# Fitting a nanobody to the strands of a DUF6504 protein

How does a binder grip a patch where greasy side chains and charges sit next to each other? The site here, on a DUF6504 domain-containing protein from an unclassified Bacillota bacterium, was a set of strands and adjoining loops carrying valines and a leucine among lysine, arginine and aspartates. Covering nonpolar surface can favor binding, but burying a charge without a partner is costly.

Target sequence: MPRFIGKPAEVECSAGSTTPTAFAWNDTEMQVVKIVAEWQDFGFGGAHPIARTWRTRRHRNYYRILCSDGHTYEIYLDRGSGRREWHVYRQVD

The binder was a 116-residue nanobody, numbered sequentially along its chain.

Starting sequence: QVQLQESGGGLVQAGGSLRLSCVASGRIDGINVMVWFRQAPGKERKFVAAIEGGSTNYAESVKGRFTISRDNAKNTVHLQMNSLKPEDTAVYYCHSIDEIDFEFYWGKGTQVTVSS

Computed backbone of the complex, before any changes:
């Protein structure tokens, strides 16, 4: 059963890339065993027409990752509006 | 769809060796990565080693002592465990993710006990 997390994360990446090798949120630390999938989400924030302008455009790079605890997590890099912030989105299993 | 079955566990003295096997059966077309995890009593499950294609990856605590290998003809993955220590005592699990249907598969585990 997927479990929502929705927390900011600190992510370590391979040299010269945004490919995660480790990440942490709160008191939890994970090593990446395998990136199972990667995708981008290009959308507009909110349902209101004004909130769906180019200035509120959502741009997230998602990674689905098998981790060192044996669980699979999804994390994303938020690139909207020039931000570069990582989040742990959910535990898939 | 996929069944994973571990074998080869047992009781061994510190410094000894064991060889674990994991046989995959069923619809294995999407099974590419094979992973060993272990779980000691009262502890969280931890990564041990993984193999995908010709690439291998190991937890720092087992590097130099454990070797993962694959026999594709028999759909079997092995974990050769040398220089065993009491802290290697755990149930060892075989794991994979089917990359076609994105389902997760676990074996039932095999007990490894390393005595002082």
């Amino acid at each position: 059963m997927p479990r929502f997390i929705g927390k900011p994360a600190e992510v370590e990446c391979s040299a010269g890339s945004t490919t995660p090798t480790a990440f942490a949120w709160n008191d939890t630390e994970m090593q990446v065993v395998k990136i199972v999938a990667e995708w981008q989400d290009f959308g507009f924030g909110g349902a209101h027409p004004i909130a769906r302008t180019w200035r509120t455009r959502r741009h997230r790079n998602y990674y689905r990752i098998l981790c060192s605890d044996g669980h699979t997590y999804e994390i994303y890099l938020d690139r909207g509006s020039g931000r570069r912030e990582w989040h742990v989105y959910r535990q898939v299993d | 769809q996929v069944q994973l079955q571990e074998s080869g566990g047992g009781l061994v003295q510190a410094g000894g060796s064991l060889r674990l096997s994991c046989v995959a059966s069923g619809r294995i077309d999407g099974i590419n990565v094979m992973v060993w995890f272990r779980q000691a009593p009262g502890k969280e499950r931890k990564f041990v080693a993984a193999i995908e294609g010709g690439s291998t990856n190991y937890a720092e605590s087992v590097k130099g002592r454990f070797t993962i290998s694959r026999d594709n003809a028999k759909n079997t993955v092995h974990l050769q465990m040398n220089s065993l220590k009491p802290e290697d005592t755990a149930v060892y699990y075989c794991h994979s993710i089917d990359e076609i249907d994105f389902e997760f598969y676990w074996g039932k585990g095999t007990q490894v006990t390393v005595s002082s």

Every structure and binding outcome below was computed, and none was measured.

At the start, the binder's CDR1 and CDR2 loops met target V33 and K34, while CDR3 reached K34, V36, L66, T72, V92 and D93. Framework residues F37, F47 and W106 covered the target's S68 to G70 stretch. A script chose the replacements, making each mutant from the current lead, the best design up to that point.

## V33F

The binder's V33, in CDR1, rested against target K34. With phenylalanine in its place, predicted binding moved upward, and this mutant became the current lead.

F33 kept the K34 contact and also reached target V33 and L66. The larger ring probably covered nonpolar surface that valine could not span. That apparently outweighed losses elsewhere: the binder's E99 lost its salt bridge to K34, E52 stopped packing against that lysine, and F104 left target V92.

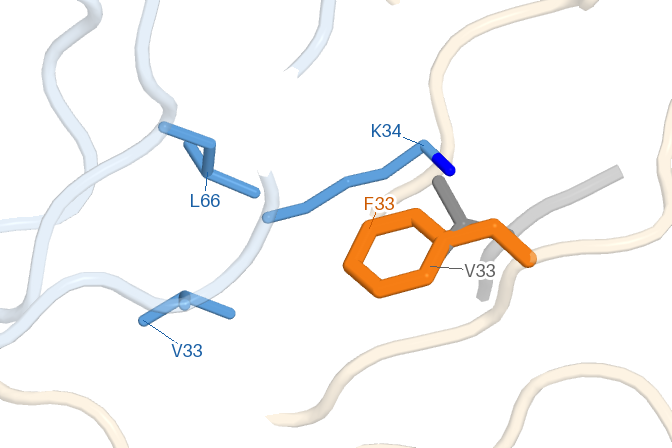
V33F beside target V33, K34 and L66, with the old side chain in gray, the new one in orange and target residues in blue. Only one of the repeated predictions is pictured each time, with dashes for its possible hydrogen bonds; the text goes by what most predictions agree on, which may be fewer bonds.

## I100V and D101R

Neither of these CDR3 residues had a steady contact with the target. The double mutant showed no real change in computed affinity and was set aside.

V100 and R101 made no steady contact either, which likely explains why even a charge reversal passed quietly. Nearby, the binder's E99 packed against target K34 and regained its salt bridge, with no evident net benefit.

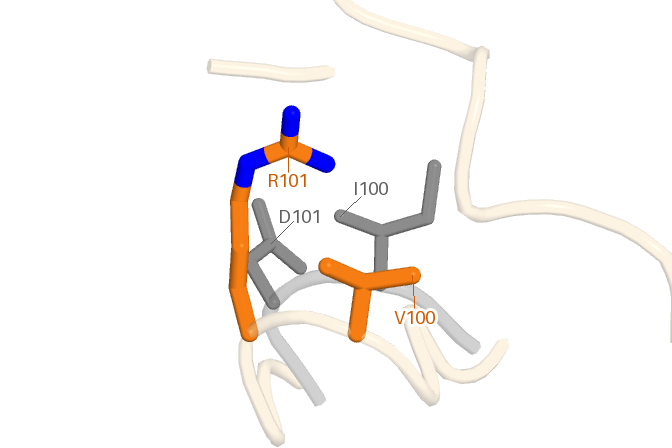
I100V and D101R, with no target residue close enough to be drawn.

## V35I and A50G

The binder's V35, in CDR1, only grazed target V33 and L66, and A50, in CDR2, just brushed target V33. On the prediction, I'd call this pair a loser for binding, so the current lead stayed.

I35 settled against target V33 and binder E99 bridged to K34, but G50 had no steady contact and binder I97 lost L66. Removing alanine's methyl may have left a gap, or the longer isoleucine may have nudged its neighbors. The two effects could not be separated.

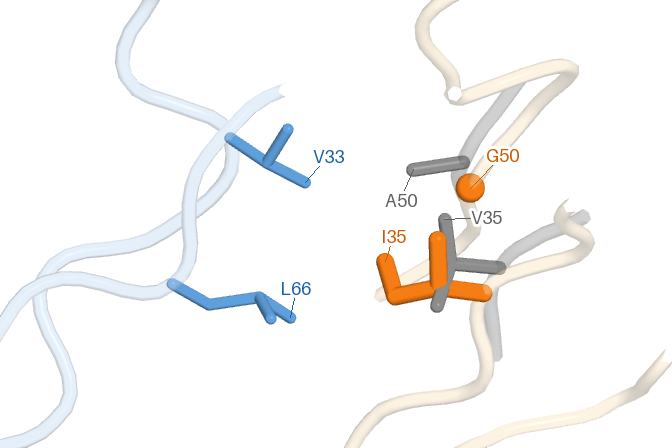
V35I and A50G with target V33 and L66.

## A50V and N57Q

Both CDR2 residues lay at the fringe of target V33, in only faint contact. With the two replacements made, modelled affinity climbed. This mutant became the current lead, carrying F33, V50 and Q57 forward.

V50 packed against target V33, as did the binder's V35, while Q57 only skimmed target V32 and V33. Binder E99 recovered its salt bridge to K34, although I97 lost L66. A snugger nonpolar enclosure around target V33 is a plausible reason, but the credit belongs to the pair.

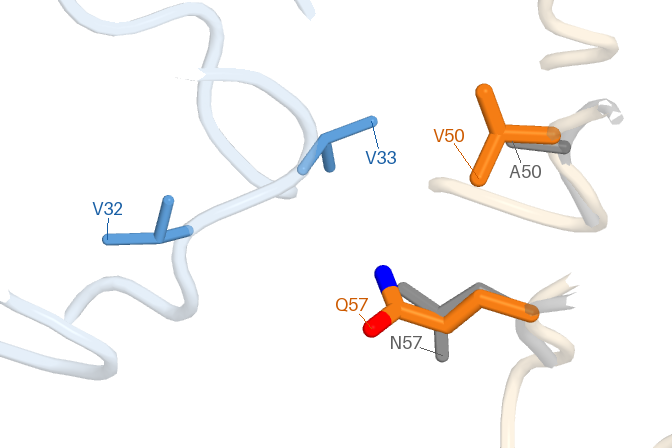
A50V and N57Q with target V32 and V33.

## I97S

The binder's I97, in CDR3, lay against target V36. The serine mutant was predicted to lose a great deal of affinity and was dropped.

S97 hardly reached V36, and binder F102 lost its own hold on that valine. Binder F33, V35 and E52 picked up contacts with target V36, L66 and K34, respectively, without making up the difference. Isoleucine's particular shape probably both covered V36 and supported the surrounding loop.

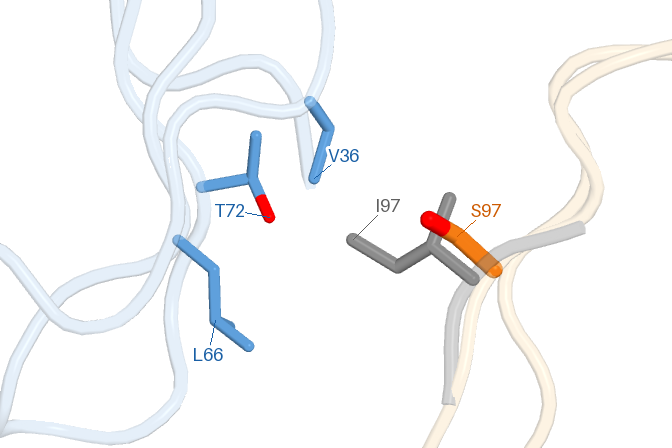
I97S with target V36, L66 and T72.

## I100E

The binder's I100 still had no steady partner on the target. With glutamate there, predicted binding moved neither up nor down, and the current lead was kept.

E100 also stayed clear of the target. Since the position accepted a charge as readily as a hydrocarbon, it probably faced solvent.

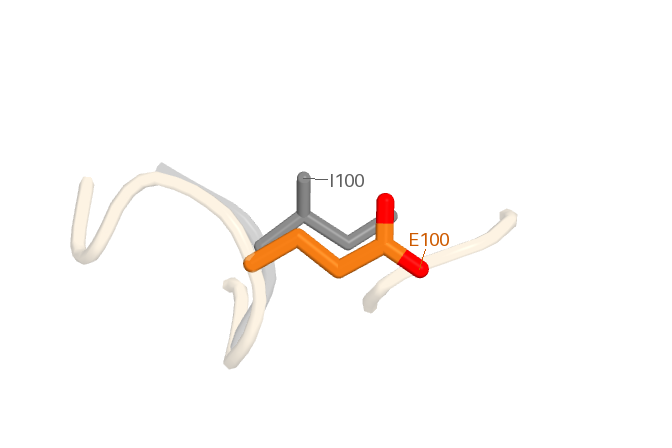
I100E, with no target residue near enough to appear.

## V50Q

The binder's V50 sat against target V33. Replacing it with glutamine brought a large loss in computed affinity, and valine stayed.

Q50 made only glancing contact, and binder V35 came off target V33 too. Binder F33 gained that valine and I97 gained L66, to little avail. A flexible side chain with a polar tip was likely a poor substitute for a compact nonpolar one. This supported a role for V50, though it did not separate the earlier contributions of A50V and N57Q.

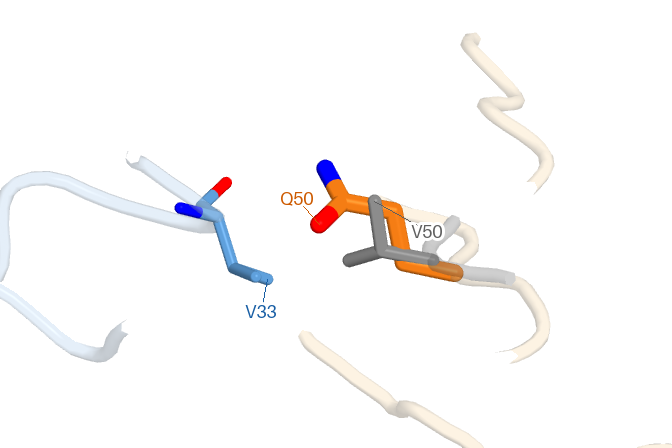
V50Q with target V33.

## F33P and V35I

In CDR1, F33 lay across target K34 and L66, and V35 touched target V33. I'd call this combination a heavy loser for predicted binding, and it went no further.

The model could not place the binder with confidence, so there were no new contacts to interpret. Proline removes the aromatic ring and restricts the backbone, which could have disrupted CDR1. However, V35I had also been part of an earlier setback, and either replacement may have contributed.

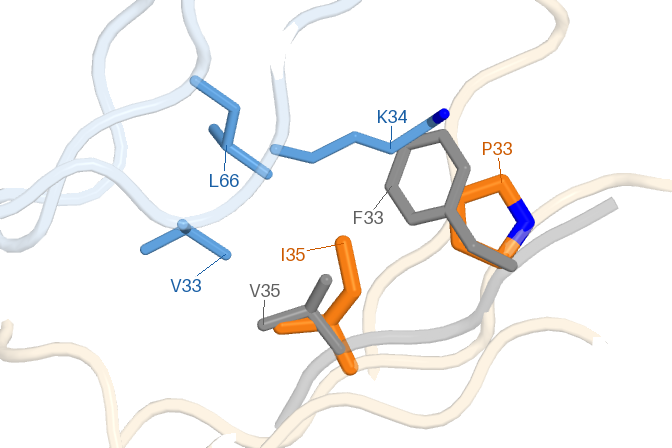
F33P and V35I with target V33, K34 and L66.

## I97V and F104I

Within CDR3, I97 touched target V36, while F104 spread over T72, V92 and D93. With both side chains made smaller, modelled affinity fell steeply, and the current lead stood.

V97 still met V36, but I104 held only D93. An isoleucine probably could not span the surface that the flat ring had covered, although the shorter side chain at 97 may have cost something too.

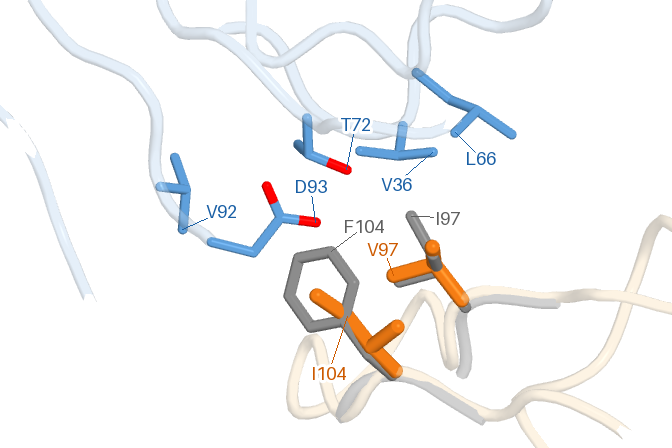
I97V and F104I with target V36, L66, T72, V92 and D93.

## H95F and I97Y

The binder's H95, in CDR3, rested on target L66, close to I97 on target V36. This double mutant was expected to lose much of its affinity and was not kept.

F95 and Y97 retained those partners, but their neighbors shifted. Binder F33 traded L66 for V36, F102 lost V36, and E99 lost its salt bridge to K34. The added bulk may have crowded the interface, though neither replacement could be blamed alone.

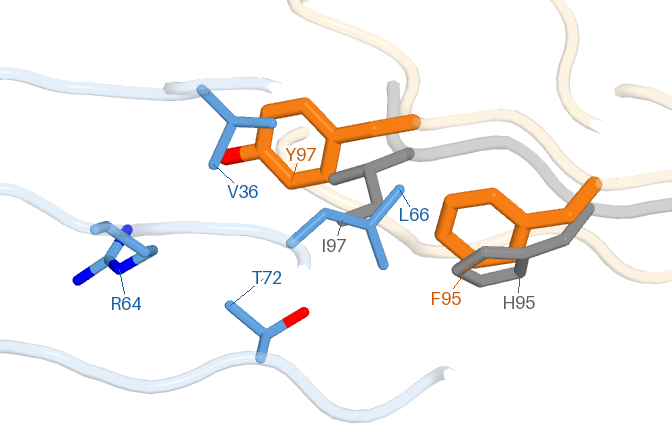
H95F and I97Y with target V36, R64, L66 and T72.

## F33W and F104T

The binder's F33 covered target K34 and L66, and F104 covered T72, V92 and D93. Relative to the current lead, predicted binding moved sharply downward, and both phenylalanines stayed.

W33 kept the same partners, whereas T104 had no steady contact. The vacated surface under position 104 was the more visible explanation, but a poor fit of the larger tryptophan could not be excluded.

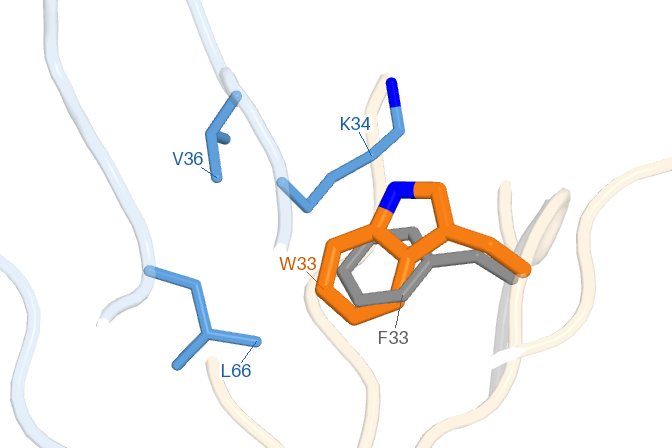
F33W with target K34, V36 and L66.

## E52R

The binder's E52, in CDR2, formed a salt bridge with target K34. Arginine there gave a large drop in computed affinity and was rejected.

R52 packed against the lysine, bringing positive charge next to positive charge. An attraction had most likely become a repulsion, which close packing could not offset.

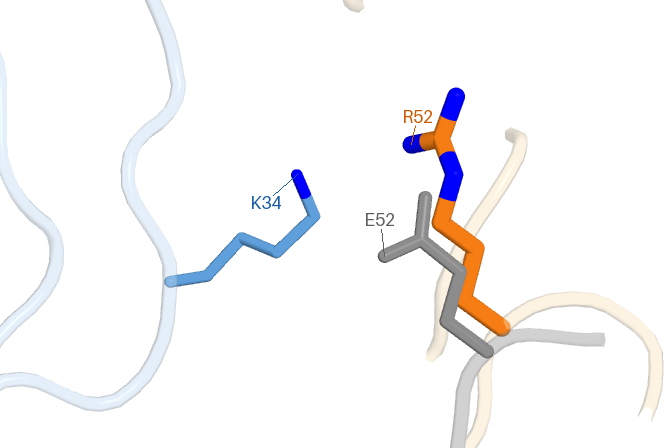
E52R with target K34.

## V35S and F104H

The binder's V35 leaned on target V33, and F104 on T72, V92 and D93. By the model's account, I'd call this pair a loser for binding by a wide margin, leaving the current lead in place.

S35 had no steady contact, and H104 only brushed target L66 and T72. Binder V50 lost target V33, I97 swapped V36 for K34, and E99 lost its salt bridge. Making both positions smaller and more polar probably loosened the packing across the site.

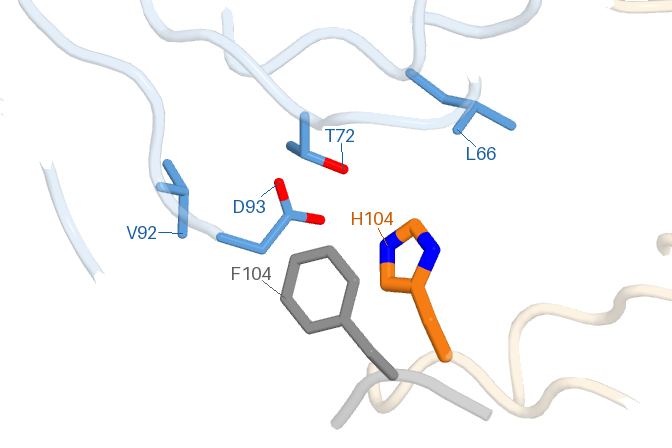
F104H with target L66, T72, V92 and D93.

## I28T

The binder's I28, in CDR1, had no lasting contact with the target. With threonine there, predicted affinity was essentially preserved, and the current lead was unchanged.

T28 made no steady contact either. Belonging to a CDR evidently did not make this position part of the interface.

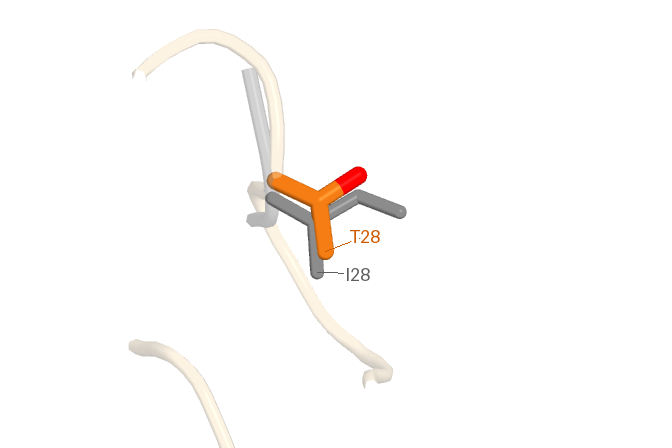
I28T, with no target residue within drawing range.

## I97L

This replacement exchanged the binder's I97, which packed against target V36, for its isomer. The leucine mutant was predicted to lose substantial affinity and was discarded.

L97 still touched V36, but binder F102 lost that residue and F104 lost D93. Leucine matches isoleucine in size and greasiness but branches one carbon farther from the backbone. That difference in shape may have been enough to displace the neighboring rings.

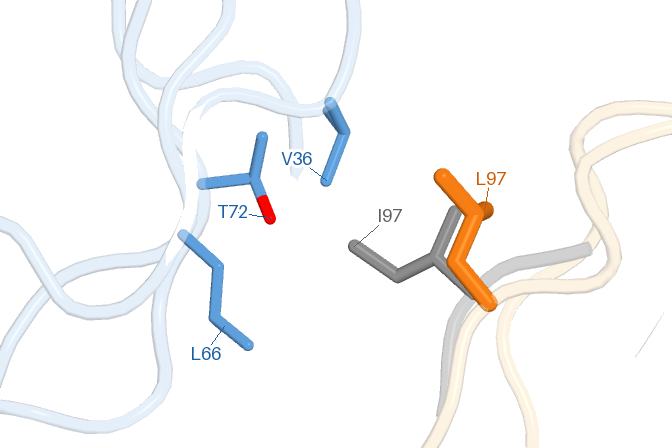
I97L with target V36, L66 and T72.

## I97F

Here the binder's I97, on target V36, gave way to an aromatic ring. Modelled binding moved far downward, and isoleucine stayed.

F97 contacted V36 and binder F33 joined it, but F102 lost V36, F104 lost D93, and E99 lost its bridge to K34. As with leucine and the tyrosine-containing mutant, keeping the V36 contact was not enough. The position seemed to need a shape that also fitted its neighbors in the binder.

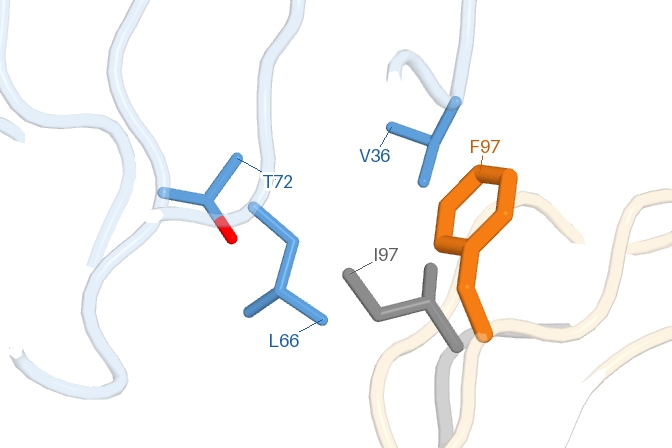
I97F with target V36, L66 and T72.

## The resulting design

The best design overall carried V33F, A50V and N57Q. Its predicted binding was far better than that of the starting nanobody, and its interface was modelled with confidence.

Final sequence: QVQLQESGGGLVQAGGSLRLSCVASGRIDGINFMVWFRQAPGKERKFVAVIEGGSTQYAESVKGRFTISRDNAKNTVHLQMNSLKPEDTAVYYCHSIDEIDFEFYWGKGTQVTVSS

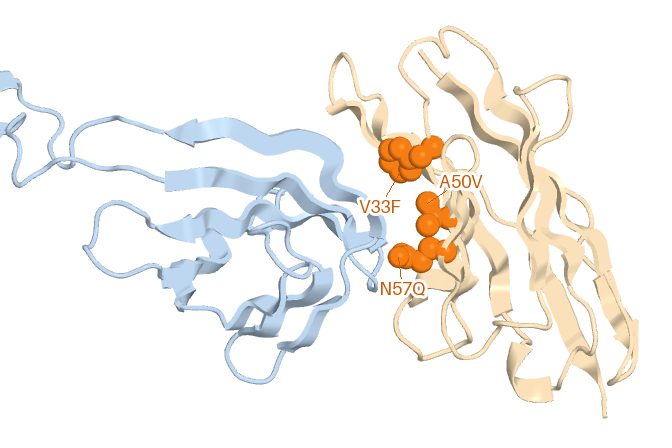
The whole final complex, with the target in pale blue, the binder in pale orange and side chains that differ from the start as orange spheres.

## What this target wants

The predictions favor closely fitted nonpolar side chains over the target's strands. On the binder, that means phenylalanine at 33 across target K34 and L66, compact valines at 35 and 50 against target V33, and isoleucine at 97 on target V36, with F102 alongside on V36 and A37. They also favor phenylalanine at 104 over target T72, V92 and D93, although 35 and 104 were only ever changed together with another position.

Target K34 is best served in the models by acidic partners, binder E52 and E99. Binder H95 rests on target L66, while framework F37, F47 and W106 cover target L66, S68 and G70, with a backbone hydrogen bond between F47 and S68. Those framework contacts were never tested by replacement. Binder positions 28, 100 and 101 made no steady contact and tolerated the changes tried.

The predictions argue against a positive charge at binder position 52, polar side chains in place of the nonpolar ones facing target V33 and V36, and anything that shrinks F104. They also discourage reshaping I97, where even an isomer was costly.